A nanobody against the antitoxin HigA

A surface that mixes carboxylates with hydrophobic side chains poses a chemical problem: a binder must cover the nonpolar groups without leaving buried charges unpartnered. The mostly helical site studied here, on the Chitinophagaceae antitoxin HigA, was such a surface. All structures and binding effects below were model predictions, and experiments might show otherwise.

The target sequence was: MEHITSKKMYHETMAEIEAIMAKGSANLTPEDDEKLDRLSEAVEIWEAKHYPMPMKPDFKTVIYHVMITNGFNQTQLSEELRISKAYLSGLLKGSKNPNLDIVKSLHNRFHLDGNMLLDCV

The starting nanobody was: QVKLEESGGGSVQTGGSLRLTCAASGRTSSLKVMGWFRQAPGKEREFVSGINLKYGYTGYADSVKGRFTISRDNAKNTVDLQMNSLKPEDTAIYYCAAAVLYIDYSDIGKYLYWGQGTQVTVSS

The predicted pose of the binder on its target:
Amino acid sequence: MEHITSKKMYHETMAEIEAIMAKGSANLTPEDDEKLDRLSEAVEIWEAKHYPMPMKPDFKTVIYHVMITNGFNQTQLSEELRISKAYLSGLLKGSKNPNLDIVKSLHNRFHLDGNMLLDCV
Amino acid sequence: QVKLEESGGGSVQTGGSLRLTCAASGRTSSLKVMGWFRQAPGKEREFVSGINLKYGYTGYADSVKGRFTISRDNAKNTVDLQMNSLKPEDTAIYYCAAAVLYIDYSDIGKYLYWGQGTQVTVSS
């Protein structure tokens, strides 16, 4: 199962992973280890397409991820962060730079890793 | 296979601090989430903290918010738990755990790999 091409296949792959894990880590054969690696990688690739956040995201990608994962539109997020909609729009377009206050707000409000946030700015 | 090794446990007085480290070795590129759980005598193992290894999102049990901080070093394959303002209620065996999927951090049944535990004792 090297490529997941549908949500049905995603759920089937997840069930297969859970069946392997149910054996317990001490009882996994080398074949189980290899299959678990292949299936978990396929799942990660599928999930990255539906939550496209790269390994070292730029700041606008962090904002999009927060909106998607919390169900916020731009207006709702600007209110949540207590910033203007214009400033948020500028961050998303790349025409404005994040400051330390918004980094602290993302860290404190949404529990984002501070080191990851600092790597984005 | 992945091996998890905890270190940094010990005894402190109330108000003290300890730093736990979990070192992961083996097939570590498959790991997606790492977490800390603890078990006090006569109680069930409970969630303490978790971290997304790709994006760095953290989560905490309500009982430790503001006192404990989880952090990662992906280059060293380690996760640390800084425990400040320790209370006698924090006395427990602390276990490191790791998952190969992105999961709810508190979902103990989704963690595949477990360390052997390290004792933390907080005296009054």

Residues were numbered sequentially along each chain, not by an antibody scheme. In the starting design, binder R27, K32, K54 and K110 paired with acidic target residues, while V100, L101 and L112 lay against hydrophobic ones. Each candidate was built on the current lead, the best design up to that point.

With K32N, Y57H and K110R engineered into the binder, the target was predicted to find it a far looser partner. K32 in CDR1 and K110 in CDR3 had formed salt bridges with target E44 and E18, and Y57 in CDR2 had lain against target M53 and hydrogen-bonded to H65. Asparagine gave up a charge and histidine some aromatic surface, but no reliable complex emerged to show which change mattered.

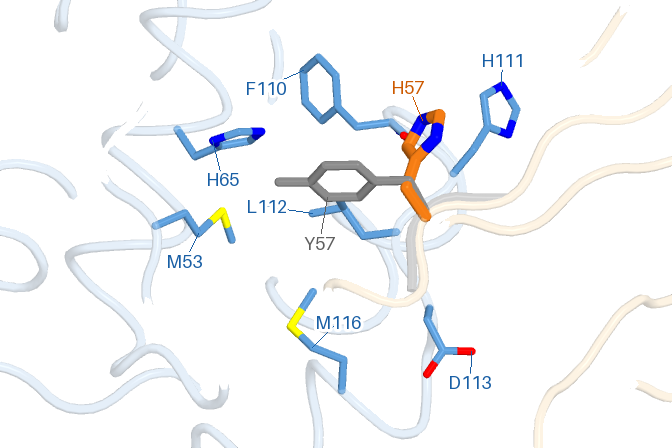
Y57H overlaid on the earlier pose near target M53 and H65, with the old side chain gray, the new one orange and target residues blue. Only one of the repeated predictions is pictured each time, with dashes for its possible hydrogen bonds; only those that persist from model to model count as bonds in the text.

Against the target, the Y55F, Y57I and Y102R variant performed far worse than the current lead in prediction. Y55 in CDR2 had no stable contact, but the other changes removed the rings and hydroxyls that had met target H65 and, from Y102 in CDR3, target E44. Arginine might have seemed a match for E44, yet the combination could not be placed with confidence.

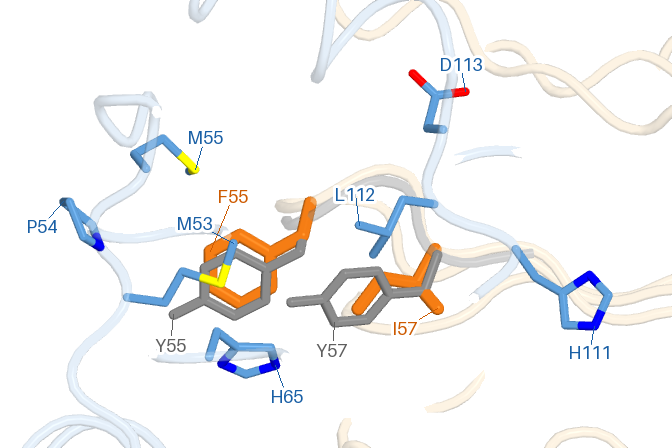
Y57I and Y55F overlaid on the earlier pose near target M53 and H65.

Comparing Y55S, G56R and T58R with the current lead gave weaker predicted binding. None of these CDR2 positions had held a steady contact. The binder shifted and R58 only grazed target H111, so the added charges found no acidic partner, although the contacts did not explain the decline.

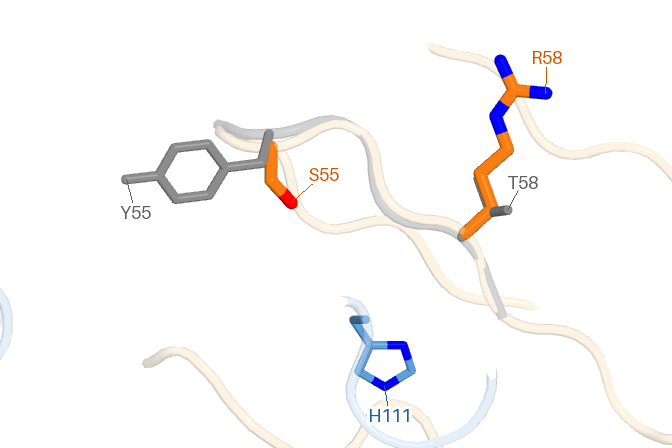
Y55S and T58R near target H111, with the old binder overlaid on the new pose.

Introducing R27E brought a large decline in predicted binding. The CDR1 arginine had rested on target D33 and formed a salt bridge with D37, and the variant had no dependable pose. A carboxylate placed beside these aspartates probably turned attraction into repulsion.

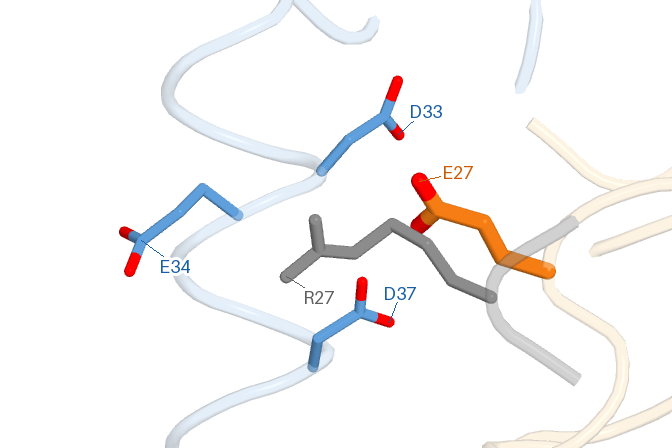
R27E beside target D33, E34 and D37.

The L31I, G56D and K110L variant was set against the current lead, and its modelled binding was far inferior. Binder L31 and G56 had lacked steady contacts, whereas leucine at 110 could not keep the salt bridge to target E18. That loss, or a new negative charge facing an acidic target, may have contributed, but no credible complex was obtained. The starting design remained the lead.

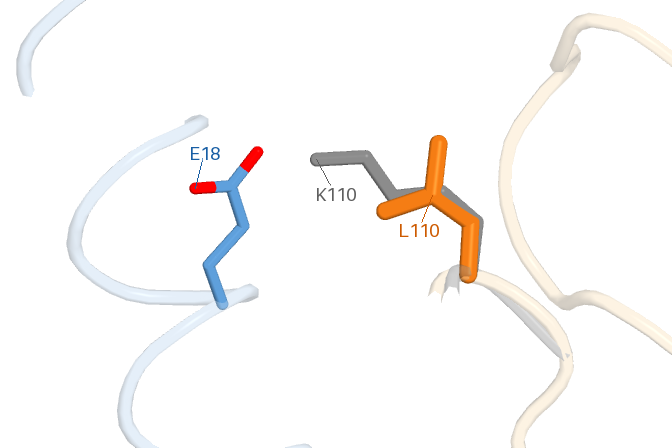
K110L overlaid on the earlier pose beside target E18.

With S29H, T58Y and L112F, the binder was predicted to become a tighter partner. Binder positions 29 and 58 had lacked stable contacts; now H29 hydrogen-bonded to target D37, and Y58 lay on target P57, T61 and H65. In CDR3, F112 kept the leucine's contacts with target M21 and S25 and also reached G24, L28 and L36, plausibly filling that largely nonpolar patch better. The pose moved, costing the K110 salt bridge and Y57's hydrogen bond to target H65. No change could be credited alone, and all three were carried forward.

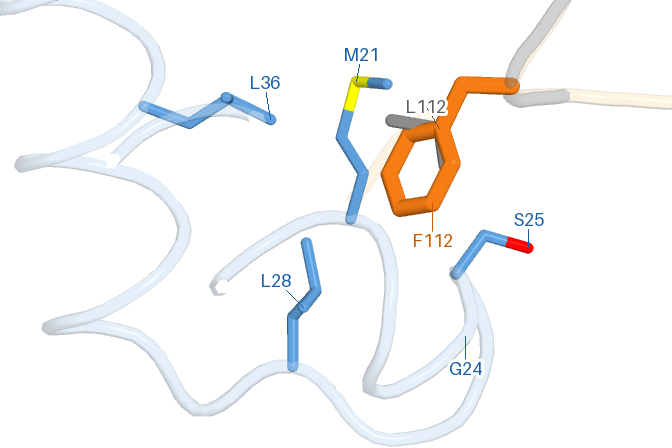
L112F among target M21, G24, S25, L28 and L36, with the old binder overlaid on the new pose.

In prediction, the Y113S variant performed worse than the current lead. The CDR3 tyrosine had rested on target S25, which serine scarcely reached, and neighboring F112 lost target G24. Binder Q1 gained contact with target A26, but this apparently did not make up for the ring.

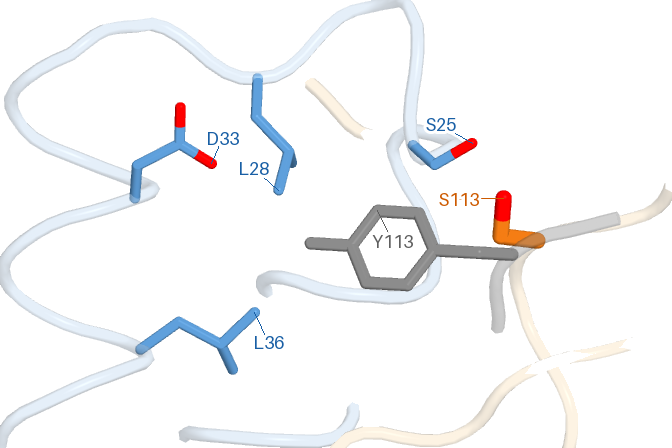
Y113S near target S25, L28, D33 and L36.

R27F, K32P and Y57F, compared with the current lead, gave roughly equivalent predicted binding. The salt bridges from binder 27 and 32 to target D37 and E44 disappeared, as did a hydrogen bond from Y57 to target D119. In a shifted pose, F57 settled on target T61, V62, H65 and M116, while binder T28 and Y102 hydrogen-bonded to target D37 and H65. These gains perhaps offset the losses, suggesting that those salt bridges were replaceable. The lead was retained.

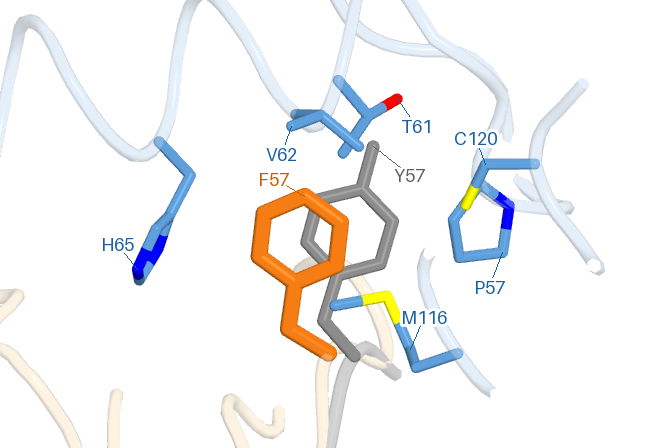
Y57F near target T61, V62, H65 and M116, with the old binder overlaid on the new pose.

Introducing S30T, G59L and V100T improved predicted binding. In CDR1, T30 lay against target D37 and S40, where serine had only brushed D37. The previously uninvolved position 59 in CDR2 now grazed target R109, while T100 in CDR3 sat more loosely on target L36 than valine had. The benefit may have come from the accompanying shift in pose, in which binder R27 added a salt bridge to target D33, N52 hydrogen-bonded to the backbone of target T69, and Y55 met target H65. This candidate became the lead.

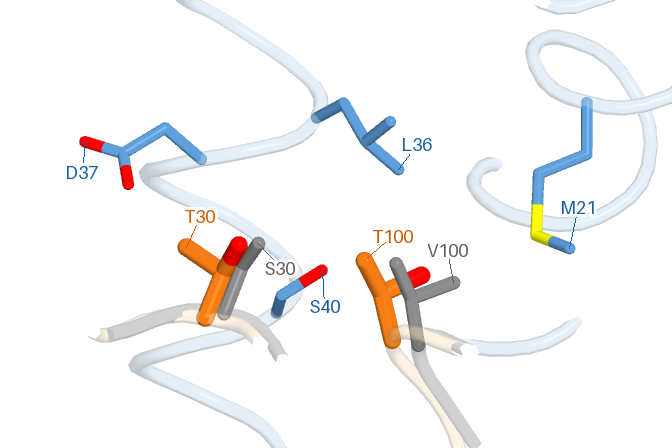
V100T and S30T near target M21, L36, D37 and S40, with the old binder overlaid on the new pose.

Set against the current lead, the R27N, D104N and Y113L variant showed far inferior modelled binding. Neutral asparagine could not reproduce R27's salt bridges to target D33 and D37, and leucine removed the ring from target S25; binder D104 had merely skimmed target N70 and G71. No trustworthy pose remained, and the separate effects were unresolved.

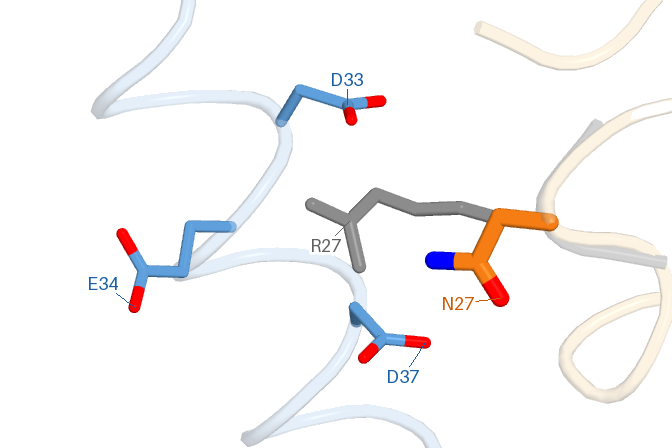
R27N overlaid on the earlier pose near target D33, E34 and D37.

With T30Y, the target was expected to find the binder an essentially unchanged partner. Tyrosine touched the same target residues as threonine, D37 and S40, while binder R27 lost its packing on target D33. The extra bulk seemed tolerated but unproductive, and threonine was kept.

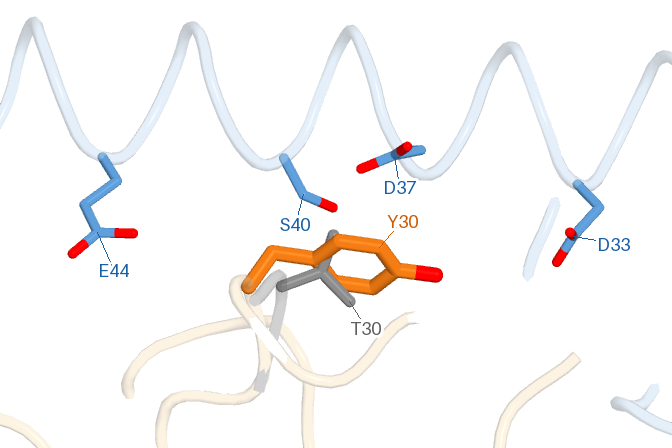
T30Y near target D37 and S40.

The L31N variant performed better than the current lead in prediction. Neither side chain at this CDR1 position steadily touched the target, although binder H29 now packed against target D37. An indirect effect on the loop was possible, but the contacts offered little explanation. The change was carried forward.

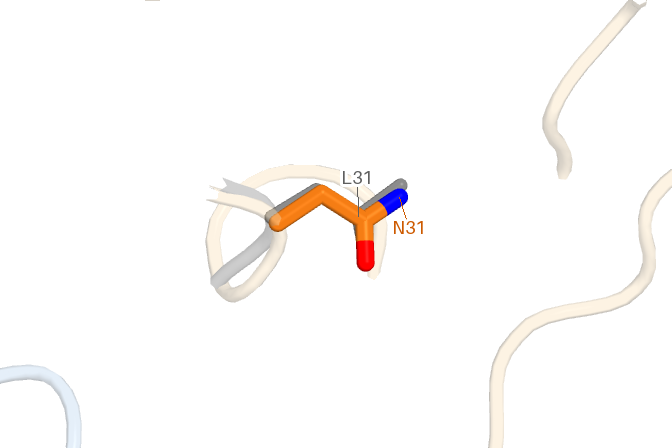
L31N, with no target residue close enough to be drawn.

For I103F, Y105T and F112L versus the current lead, predicted binding was far weaker. In CDR3, I103 had only grazed target N70 and G71, but Y105 had hydrogen-bonded to target N70 and the T69 backbone, and F112 had covered the patch around target M21. Shortening both aromatic residues may have loosened the loop's hold, though the complex was too uncertain to tell.

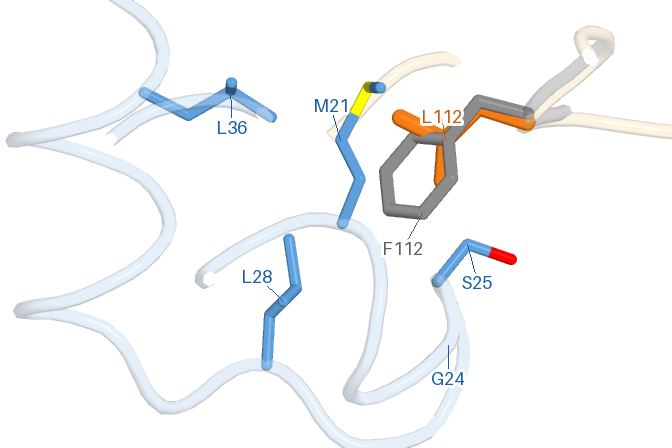
F112L overlaid on the earlier pose near target M21, L28 and L36.

Introducing T100M produced no appreciable shift in predicted binding. Methionine packed against target M21 and L36, where threonine had made only glancing contact with M21 and S40, and binder L101 also reached M21. However, binder F112 lost target L36, so the hydrophobic contact seemed largely redistributed. The change was not adopted.

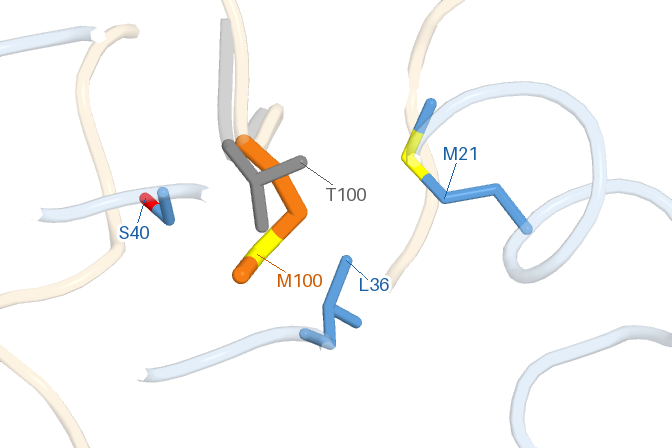
T100M near target M21, L36 and S40.

When the R27H, Y58I and F112L variant was set against the current lead, its computed binding was inferior. H27 offered a hydrogen bond to target D37 in place of salt bridges to D33 and D37. I58 lost the tyrosine's hydrogen bond and packing with target H111, bonding instead through its backbone to target R109, and binder L112 fell short of target L36. Any of these losses could have contributed.

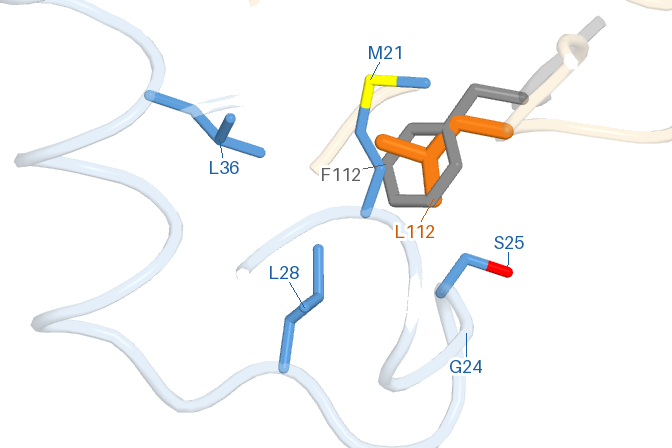
F112L among target M21, G24, S25, L28 and L36.

With Y55R, L59Y and Y102L, the binder was predicted to be a far looser partner. Y55 had lain on target H65 and T69, and L59 had just reached target R109. Y102 had hydrogen-bonded to target E44 while resting on E47, I68 and T69, a dual role that leucine could not fill. No convincing pose was found, leaving the cause uncertain.

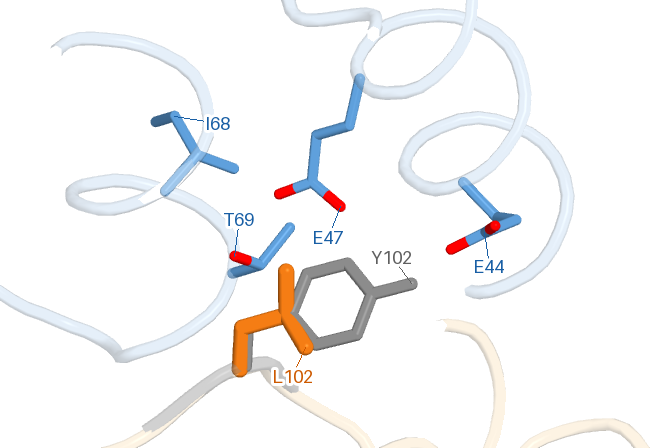
Y102L overlaid on the earlier pose near target E44, E47, I68 and T69.

The Y57F, Y102W and Y113V variant performed far worse than the current lead in prediction. The changes removed the hydroxyls with which Y57 and Y102 had bonded to target H65 and E44, and the ring over target S25. The complex could not be modelled reliably. Since Y57F had appeared in a neutral combination earlier, the other changes or the lead's altered pose may have been responsible.

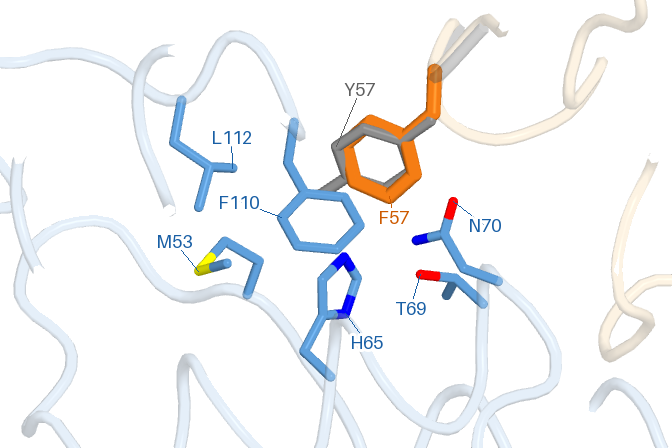
Y57F overlaid on the earlier pose near target H65, T69, F110 and L112.

The best design overall was the L31N candidate, which also carried S29H, S30T, T58Y, G59L, V100T and L112F. Its interface was modelled with confidence, and its predicted binding was far better than that of the starting design.

Its sequence was: QVKLEESGGGSVQTGGSLRLTCAASGRTHTNKVMGWFRQAPGKEREFVSGINLKYGYYLYADSVKGRFTISRDNAKNTVDLQMNSLKPEDTAIYYCAAATLYIDYSDIGKYFYWGQGTQVTVSS

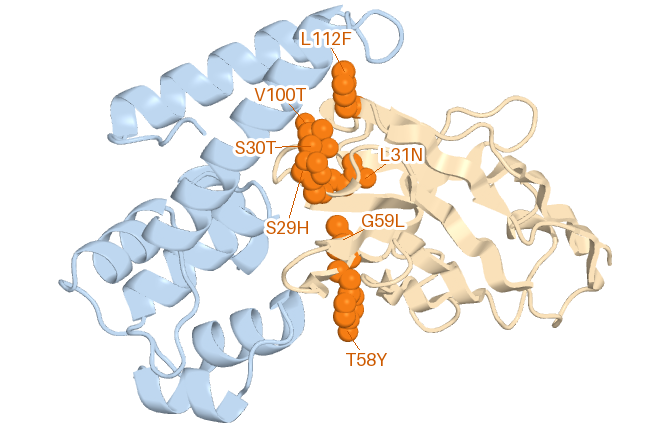
The whole final complex, with the target pale blue, the binder pale orange and side chains that differ from the start as orange spheres.

Taken together, the predictions favored cationic and hydrogen-bonding groups along the target's acidic stretch: binder R27 and H29 around target D33 and D37, and K32, K54 and Y102 at target E44. They favored hydrophobic side chains nearby, with binder L101 on target M14 and I17 and F112 over target M21, L28 and L36. Binder tyrosines 55, 57, 58 and 105 supplied packing and hydrogen bonds around target H65, T69, N70 and H111, and Y113 covered target S25. Single changes argued most directly for asparagine over leucine at binder 31, and against an acid at 27 or a serine at 113; extra bulk at 30 or 100 brought no gain. On the less direct evidence of combined changes, the predictions favored keeping Y102 and F112 and avoiding the loss of several interface aromatics at once.